Side-chain swaps in a minibinder against a winged helix-turn-helix regulator

The chemical problem at this site was how to hold on to a surface crowded with negative charge. The target, a winged helix-turn-helix transcriptional regulator from Eubacteriales, presented glutamates and aspartates along its helices and strands, with an arginine, a few nonpolar side chains and a short loop among them. Such groups are well solvated, so a binder has to replace the water it displaces with suitable partners. All structures and binding outcomes here were computed rather than measured.

Target sequence: MMMNGHGLDISVEAYREAAKELDRVWSRLSRACGLSEGEYWALVMIREGCTTQTEISEQLSMNKQTVHSALKQLIRRGIVRLETQPGNLRVKEIVLTEAGESFTEKYVDTMMDIEERVWNELTKAERREMIRASQKYNRLLKKALEQYFES

Starting binder, 75 residues: PSSRVEEALRRFARFRKLRRWLEENGSLEELVARFQRWLDENYGDDAESFDITYFYRAFRRFLRENGLYEKIRGR

Folding the sequences together gives this model.
């Protein structure tokens, strides 16, 4: 007798596979613009107002050396530069170049607008449940891992 | 005055050209005040803990809800 396979697989493995598929979608974007994933998300953080490696490292949960490498590549490509703050010559901020603004508009702003449109194609109930369930799972997992590392 | 909101808006690269135009035309204070009131209405004291990226996301929502998003993109 053949089993009817209409049921949704709700295992943690199915969840992990869905997460990997999403990662592959974003990886296609970074490849299309010639950036690594780290470089792409560092650029997103810069677009959203981060001006220092420390801010980017904290927002992305990336170690500082990885952020530094991403920043070097963004500078090499002429997308960003370091600019000294008026009144404090030892502090440098990451800023977009003119070319970087055009690049970021094409590959970051457009995709954020697309993502928002796609998000709103979900029902309000779906959006609410995805947020609620994700936040709950993250809290439970964080707590379990903290207990594990403390034992 | 130089507020946390005004400083955050200075840092938003996407809106840099529009912000500069507003500064040169004396309109930036009005936008800052409107956004601050909107933050108070929508988040209250929770906005005191916003980091820069949360301010950015809130500002985008503000622009859309107030019919300003298309005007800013046209600049």
């Amino acid at each position: 007798m053949m089993m009817n396979g209409h049921g949704l697989d709700i295992s943690v493995e199915a969840y992990r596979e869905a997460a990997k598929e999403l990662d592959r979608v974003w990886s296609r974007l970074s490849r299309a613009c010639g950036l690594s994933e780290g470089e792409y998300w560092a650029l997103v953080m810069i677009r959203e107002g981060c001006t220092t490696q420390t801010e980017i490292s904290e927002q992305l949960s990336m170690n500082k050396q990885t952020v530094h490498s991403a920043l070097k590549q963004l500078i090499r490509r002429g997308i960003v530069r370091l600019e000294t703050q008026p009144g404090n010559l030892r502090v440098k901020e990451i800023v977009l170049t003119e070319a970087g603004e055009s690049f970021t508009e094409k590959y970051v702003d457009t995709m954020m607008d697309i993502e928002e449109r796609v998000w709103n194609e979900l029902t309000k109930a779906e959006r609410r449940e995805m947020i609620r369930a994700s936040q709950k799972y993250n809290r439970l997992l964080k707590k379990a891992l903290e207990q594990y590392f403390e034992s | 005055p130089s507020s946390r909101v005004e400083e955050a808006l200075r840092r938003f690269a996407r809106f840099r050209k529009l912000r500069r135009w507003l500064e040169e035309n004396g309109s930036l204070e009005e936008l800052v005040a409107r956004f601050q009131r909107w933050l108070d209405e929508n988040y209250g004291d929770d906005a005191e803990s916003f980091d820069i990226t949360y301010f950015y996301r809130a500002f985008r929502r503000f622009l859309r809800e107030n019919g300003l998003y298309e005007k800013i993109r046209g600049r």

In the starting model, binder R11, R14 and R16 formed salt bridges with target acids, as did R57, R60, R64 and R73 further along the chain. Binder D51, I52 and T53 sat by target E48, G49 and Q59. Each new design was made from the best so far, called the working design, and compared with it.

With T53K, the binder was predicted to be looser than the working design. T53, in binder helix 5, had rested against target E48 and Q59 and hydrogen-bonded to Q59. The lysine variant could not be placed reliably on the target. Although a positive charge might seem to suit E48, the position may need a short side chain that fits closely.

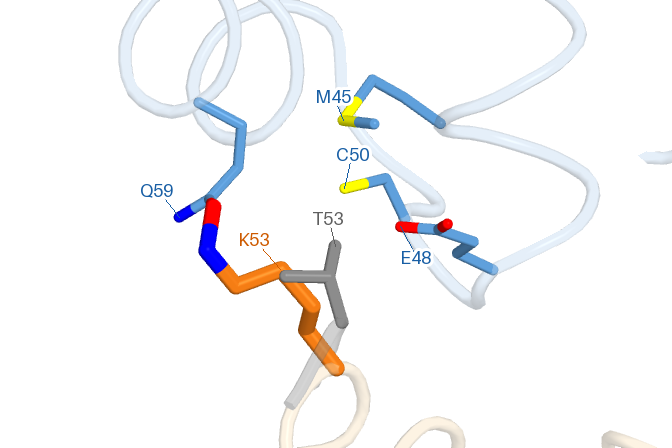
T53K near target M45, E48, C50 and Q59, with the old side chain gray, the new one orange and target residues blue. Only one of the repeated predictions is pictured each time, with dashes for its possible hydrogen bonds; the description keeps to bonds found in a majority of the models.

F12Y+R14Y+K17R probably impaired binding, according to the prediction. Binder F12 had only grazed target E48 and G49, and K17 had no lasting contact. R14, in helix 1, had bridged target D109 and D113 despite lying near the positive R47. The variant had no dependable pose. Losing those bridges was a plausible cause, but the three swaps were not separated.

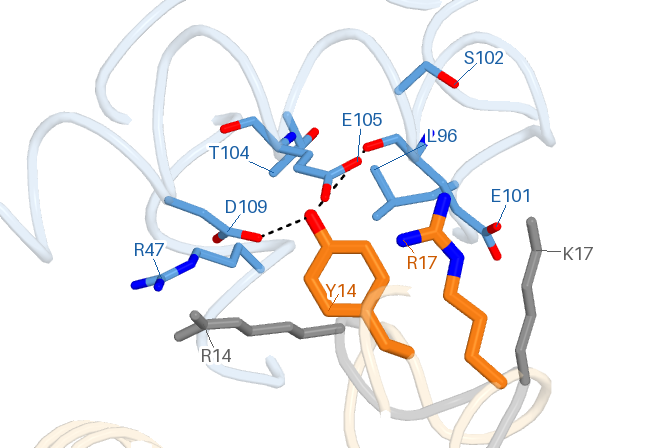
R14Y and K17R near target R47, L96, E101, E105 and D109.

In the presence of I52H, predicted binding appeared diminished. I52, in binder helix 5, had lain against target G49, and with histidine the model found no reliable placement. Glycine leaves its stretch of backbone exposed, and an aliphatic side chain may cover it better than a flat, polar ring.

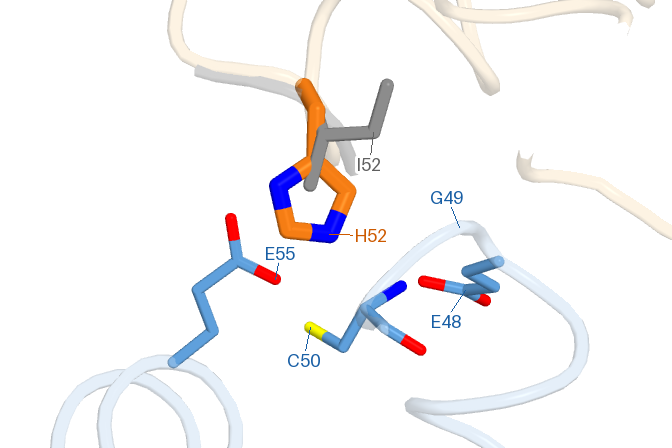
I52H, laid onto the earlier pose, near target E48, G49, C50 and E55.

The P1M variant was predicted to be neither stronger nor weaker than the working design. Neither proline nor methionine at the binder's N-terminus kept contact with the target, which fitted the unchanged outcome. The swap was not kept.

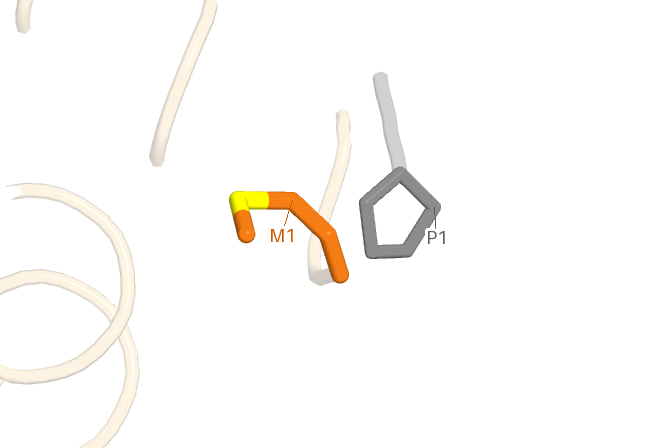
P1M, with no target residue close enough to be drawn.

With R64H, the binder was predicted to be tighter, and this became the working design. R64, in binder helix 5, had bridged target D113 and E116, whereas histidine only brushed E116. Elsewhere, binder A13 gained a backbone hydrogen bond and close contact with target R47, and binder E7 approached the like-charged target E93. Binder T53 and R57 lost their contacts with target E48, and R60 its bridge to D113. These mixed changes did not clearly explain the gain.

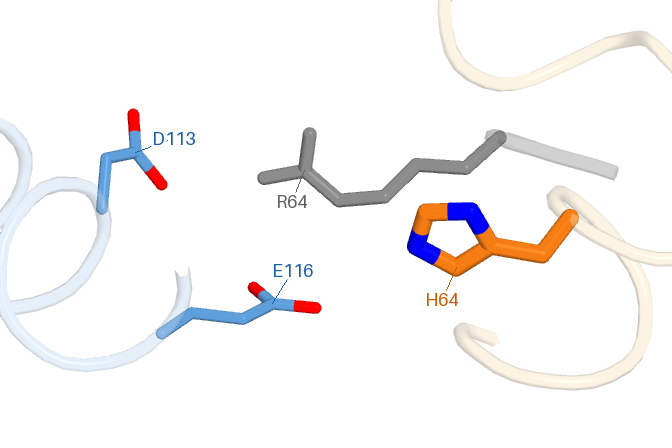
R64H near target D113 and E116.

R60F+R73A probably impaired binding severely, by the model's estimate. In the working design, binder R60 in helix 5 bridged target E116, and R73 in helix 6 leaned on target D113. No trustworthy pose remained. Removing two positive charges beside this acidic pair was a likely cause, though the share of each was unknown.

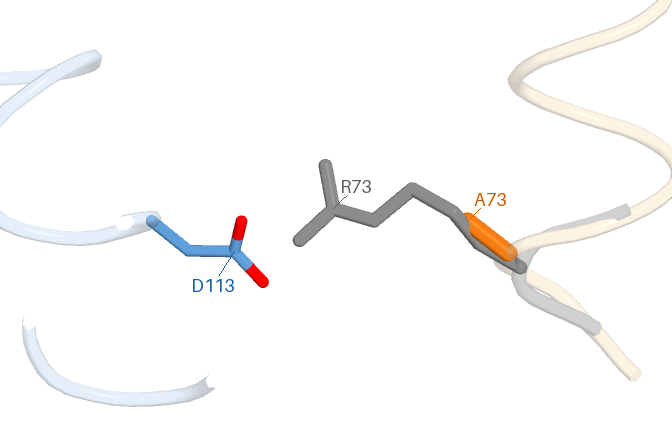
R73A, laid onto the earlier pose, near target D113.

In the presence of R11Q+R16Y+D51H, predicted binding appeared greatly diminished. Binder R11 had hydrogen-bonded to the backbone of target G49, touched T51 and bridged E55. R16 had bridged target E101, and D51, in a binder loop, had hydrogen-bonded to target Q59. The variant could not be docked with confidence. Three polar attachments had changed at once, so none could be blamed alone.

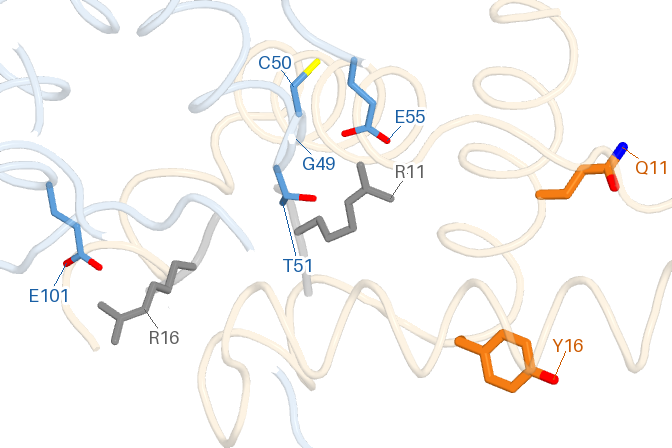
R11Q and R16Y, laid onto the earlier pose, near target G49, T51, E55 and E101.

The R73F variant was predicted to be much the weaker binder. Binder R73 had rested against target D113, and phenylalanine left the placement uncertain. Even without a salt bridge in this working design, arginine presumably suited the nearby carboxylate better than a nonpolar ring did. That reading also fitted the earlier design containing R73A.

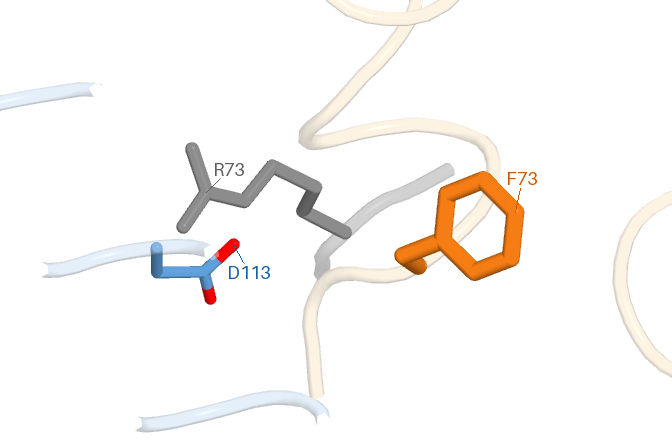
R73F near target D113.

With T53N, the binder was predicted to be far looser than the working design. Binder T53 still touched and hydrogen-bonded to target Q59, but the asparagine variant had no reliable pose. Asparagine is also small and polar, so those traits were apparently insufficient. Together with T53K, this suggested a need for threonine's branched shape or the position of its hydroxyl.

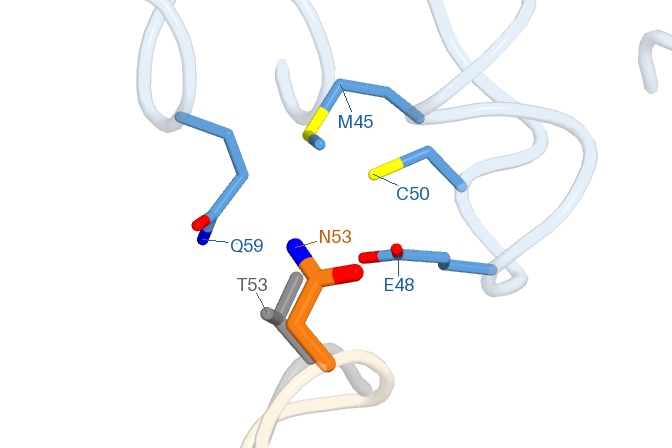
T53N, laid onto the earlier pose, near target M45, E48, C50 and Q59.

F12Y+R14I+I52T probably weakened binding sharply, as computed. Binder F12 had been marginal at the interface, but R14 had bridged target D113 and lain against R47 and D109, while I52 had covered target G49 and C50. The model could not settle on a complex. The lost charge and the smaller, more polar residue at 52 were both possible causes.

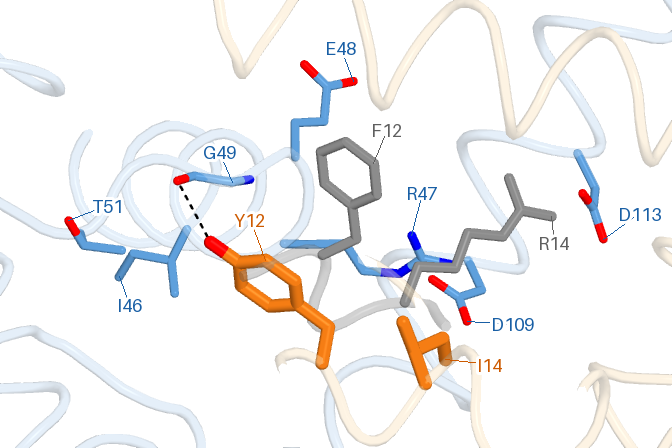
R14I and F12Y near target R47, E48, G49, D109 and D113.

In the presence of E7A+R14Y+Y69I, modelled binding appeared much diminished. The swaps removed binder E7 from beside the like-charged target E93, the R14 charge that bridged target D113, and the Y69 ring that skimmed target D113 and E116. No dependable pose emerged, and any relief of repulsion was evidently outweighed. Every design replacing R14 had fared worse, though always with other swaps present.

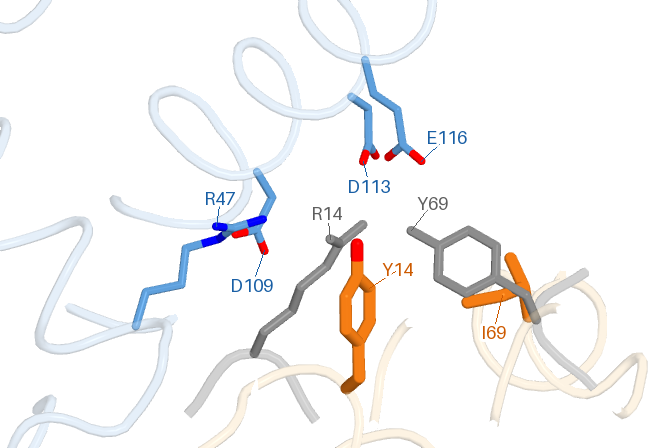
R14Y and Y69I, laid onto the earlier pose, near target R47, D109, D113 and E116.

The F12V+A13R+R60N variant was predicted to bind far more weakly. Binder F12 had made only light contact, A13 had nestled against target R47 and L96, and R60 had bridged target E116. The variant's position was unresolved. A long cation at 13 might have crowded and repelled target R47, but the other swaps could also have been responsible.

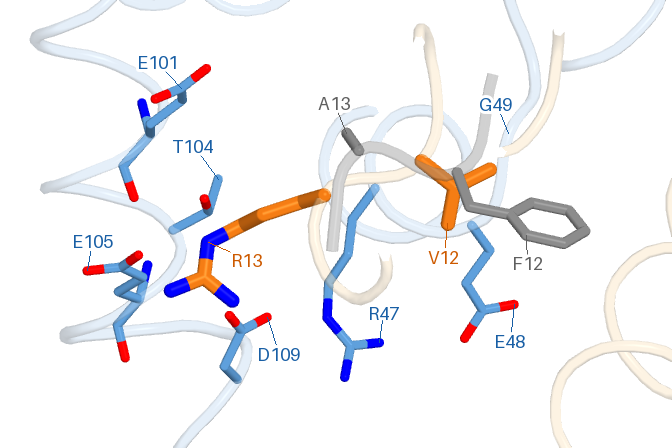
A13R and F12V, laid onto the earlier pose, near target R47, E48, G49, E101, E105 and D109.

With R4K+L9M+E23A, the binder was predicted to be far tighter, and all three swaps entered the working design. None of these positions, in binder helices 1 and 2, held a steady target contact before or after, yet the pose shifted. Binder R14 gained a salt bridge to target E93, and F15 settled against target R47 and L96 as A13 left them. The benefit was presumably indirect, perhaps through how the binder's helices sat together, and could not be assigned to one swap.

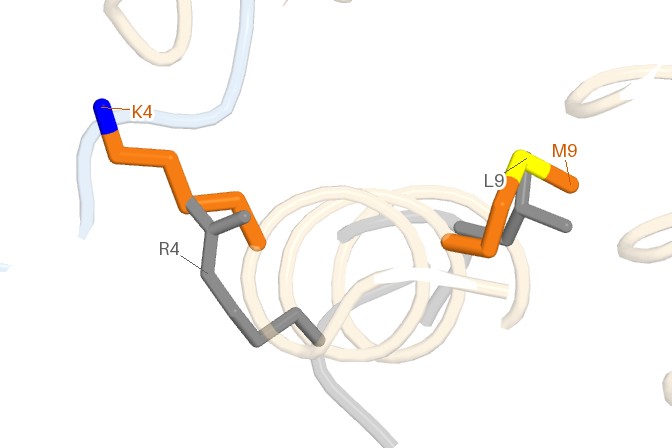
R4K and L9M, with no target residue close enough to be drawn.

H64R probably made no difference to predicted binding and was not kept. Binder H64 had only brushed target E116, and arginine restored salt bridges to D113 and E116. Exposed ion pairs can cost about as much in lost hydration as they return, which might explain why these offered no clear benefit.

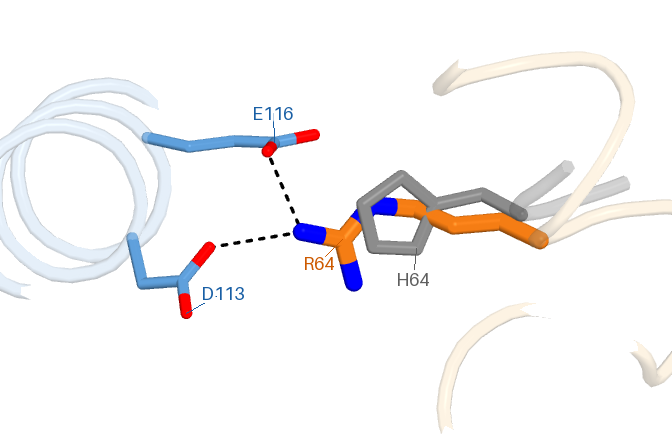
H64R near target D113 and E116.

In the presence of R16Y+R20E, predicted binding appeared greatly diminished. In the shifted pose, R16 in binder helix 2 bridged target E98 and E105 and made hydrogen bonds with E101 and S102, while R20 just reached E98. The variant lacked a credible pose. Dismantling that network and adding an acid beside target E98 both seemed unfavorable, though neither was tested alone.

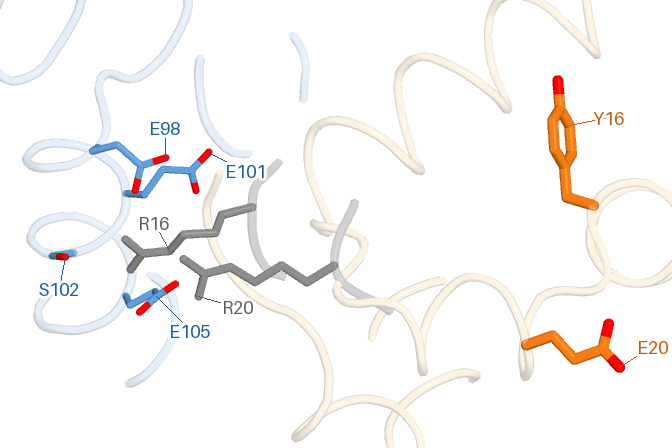
R16Y and R20E, laid onto the earlier pose, near target E98, E101, S102 and E105.

The Y69K variant was predicted to be much the weaker binder. Y69, in binder helix 6, had lain against target D113 and hydrogen-bonded to it, whereas lysine held no steady contact. Binder K17 also lost its contact with target E105, and R60 its bridge to D113. A rigid ring positioning a hydroxyl seemed to serve better here than a flexible positive charge.

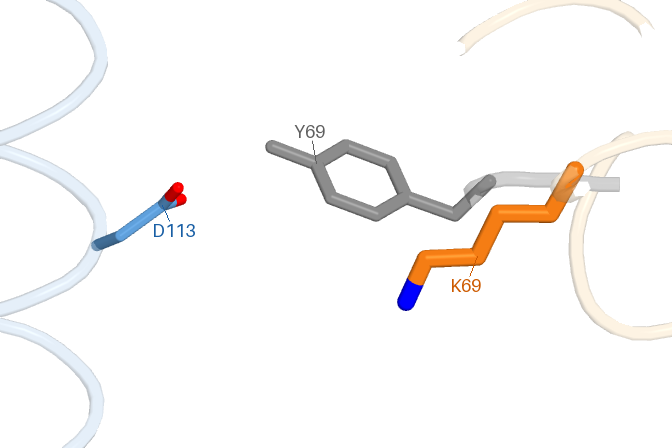
Y69K near target D113.

With F55Y+H64R, the binder was predicted to be tighter, and both swaps were carried forward. Binder position 55, in helix 5, had no lasting target contact with either ring. R64 again bridged target D113 and E116, and binder R57 gained a bridge to target E115. Since H64R alone had been neutral, the gain seemed to require Y55, by itself or together with R64. The contacts did not show how it acted.

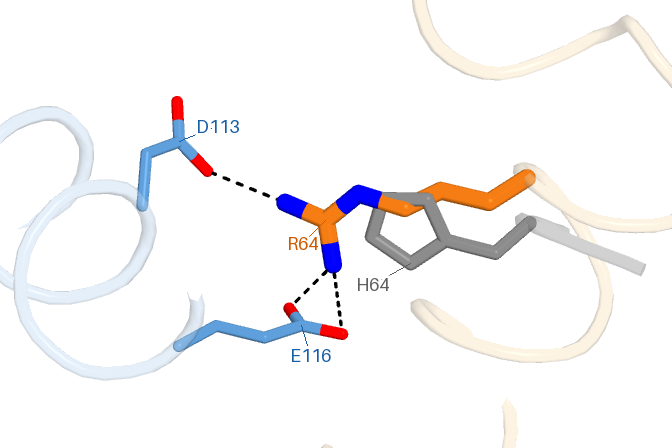
H64R near target D113 and E116.

That design was the best overall, with a confidently modelled interface and far better predicted binding than the start. Position 64 had returned to arginine, leaving R4K+L9M+E23A+F55Y as the net change.

Final binder sequence: PSSKVEEAMRRFARFRKLRRWLAENGSLEELVARFQRWLDENYGDDAESFDITYYYRAFRRFLRENGLYEKIRGR

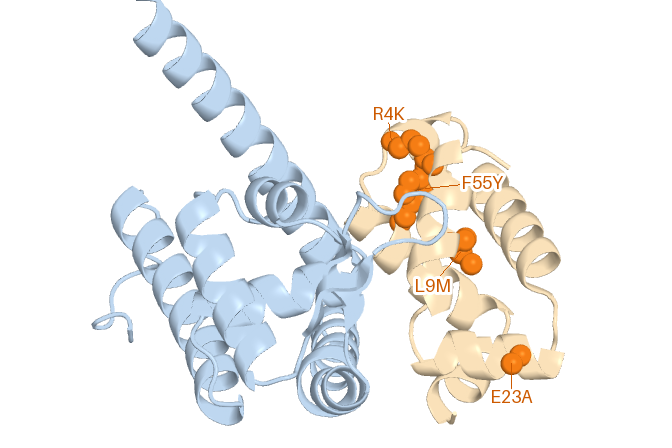
The whole final complex, with the target pale blue, the binder pale orange and the side chains that differ from the start as orange spheres.

For this target, the predictions favored arginines spread across the acidic surface. In the final model, binder R11 met target E55 and the G49 backbone, R10 and R14 met E93, R14 also reached E83, and R16 and R19 met E98. Binder R57 bridged target E48 and E115, while R60, R64 and R73 gathered around D113. Binder F15 and Y56 supplied aromatic contact near target R47. Of these positions, single swaps supported arginine at 73 and showed that 64 could also take histidine. The others rested on contacts or combined swaps.

The predictions also favored specific uncharged side chains: aliphatic I52 over target G49 and C50, compact T53 at target Q59, and Y69 hydrogen-bonding to target D113. They argued against histidine at 52, lysine or asparagine at 53, lysine at 69, phenylalanine at 73, and combinations that stripped out interface arginines. Added positive charge was no guarantee of improvement, and all the retained changes lay at positions without steady target contact, where they presumably helped the binder present the side chains it already had.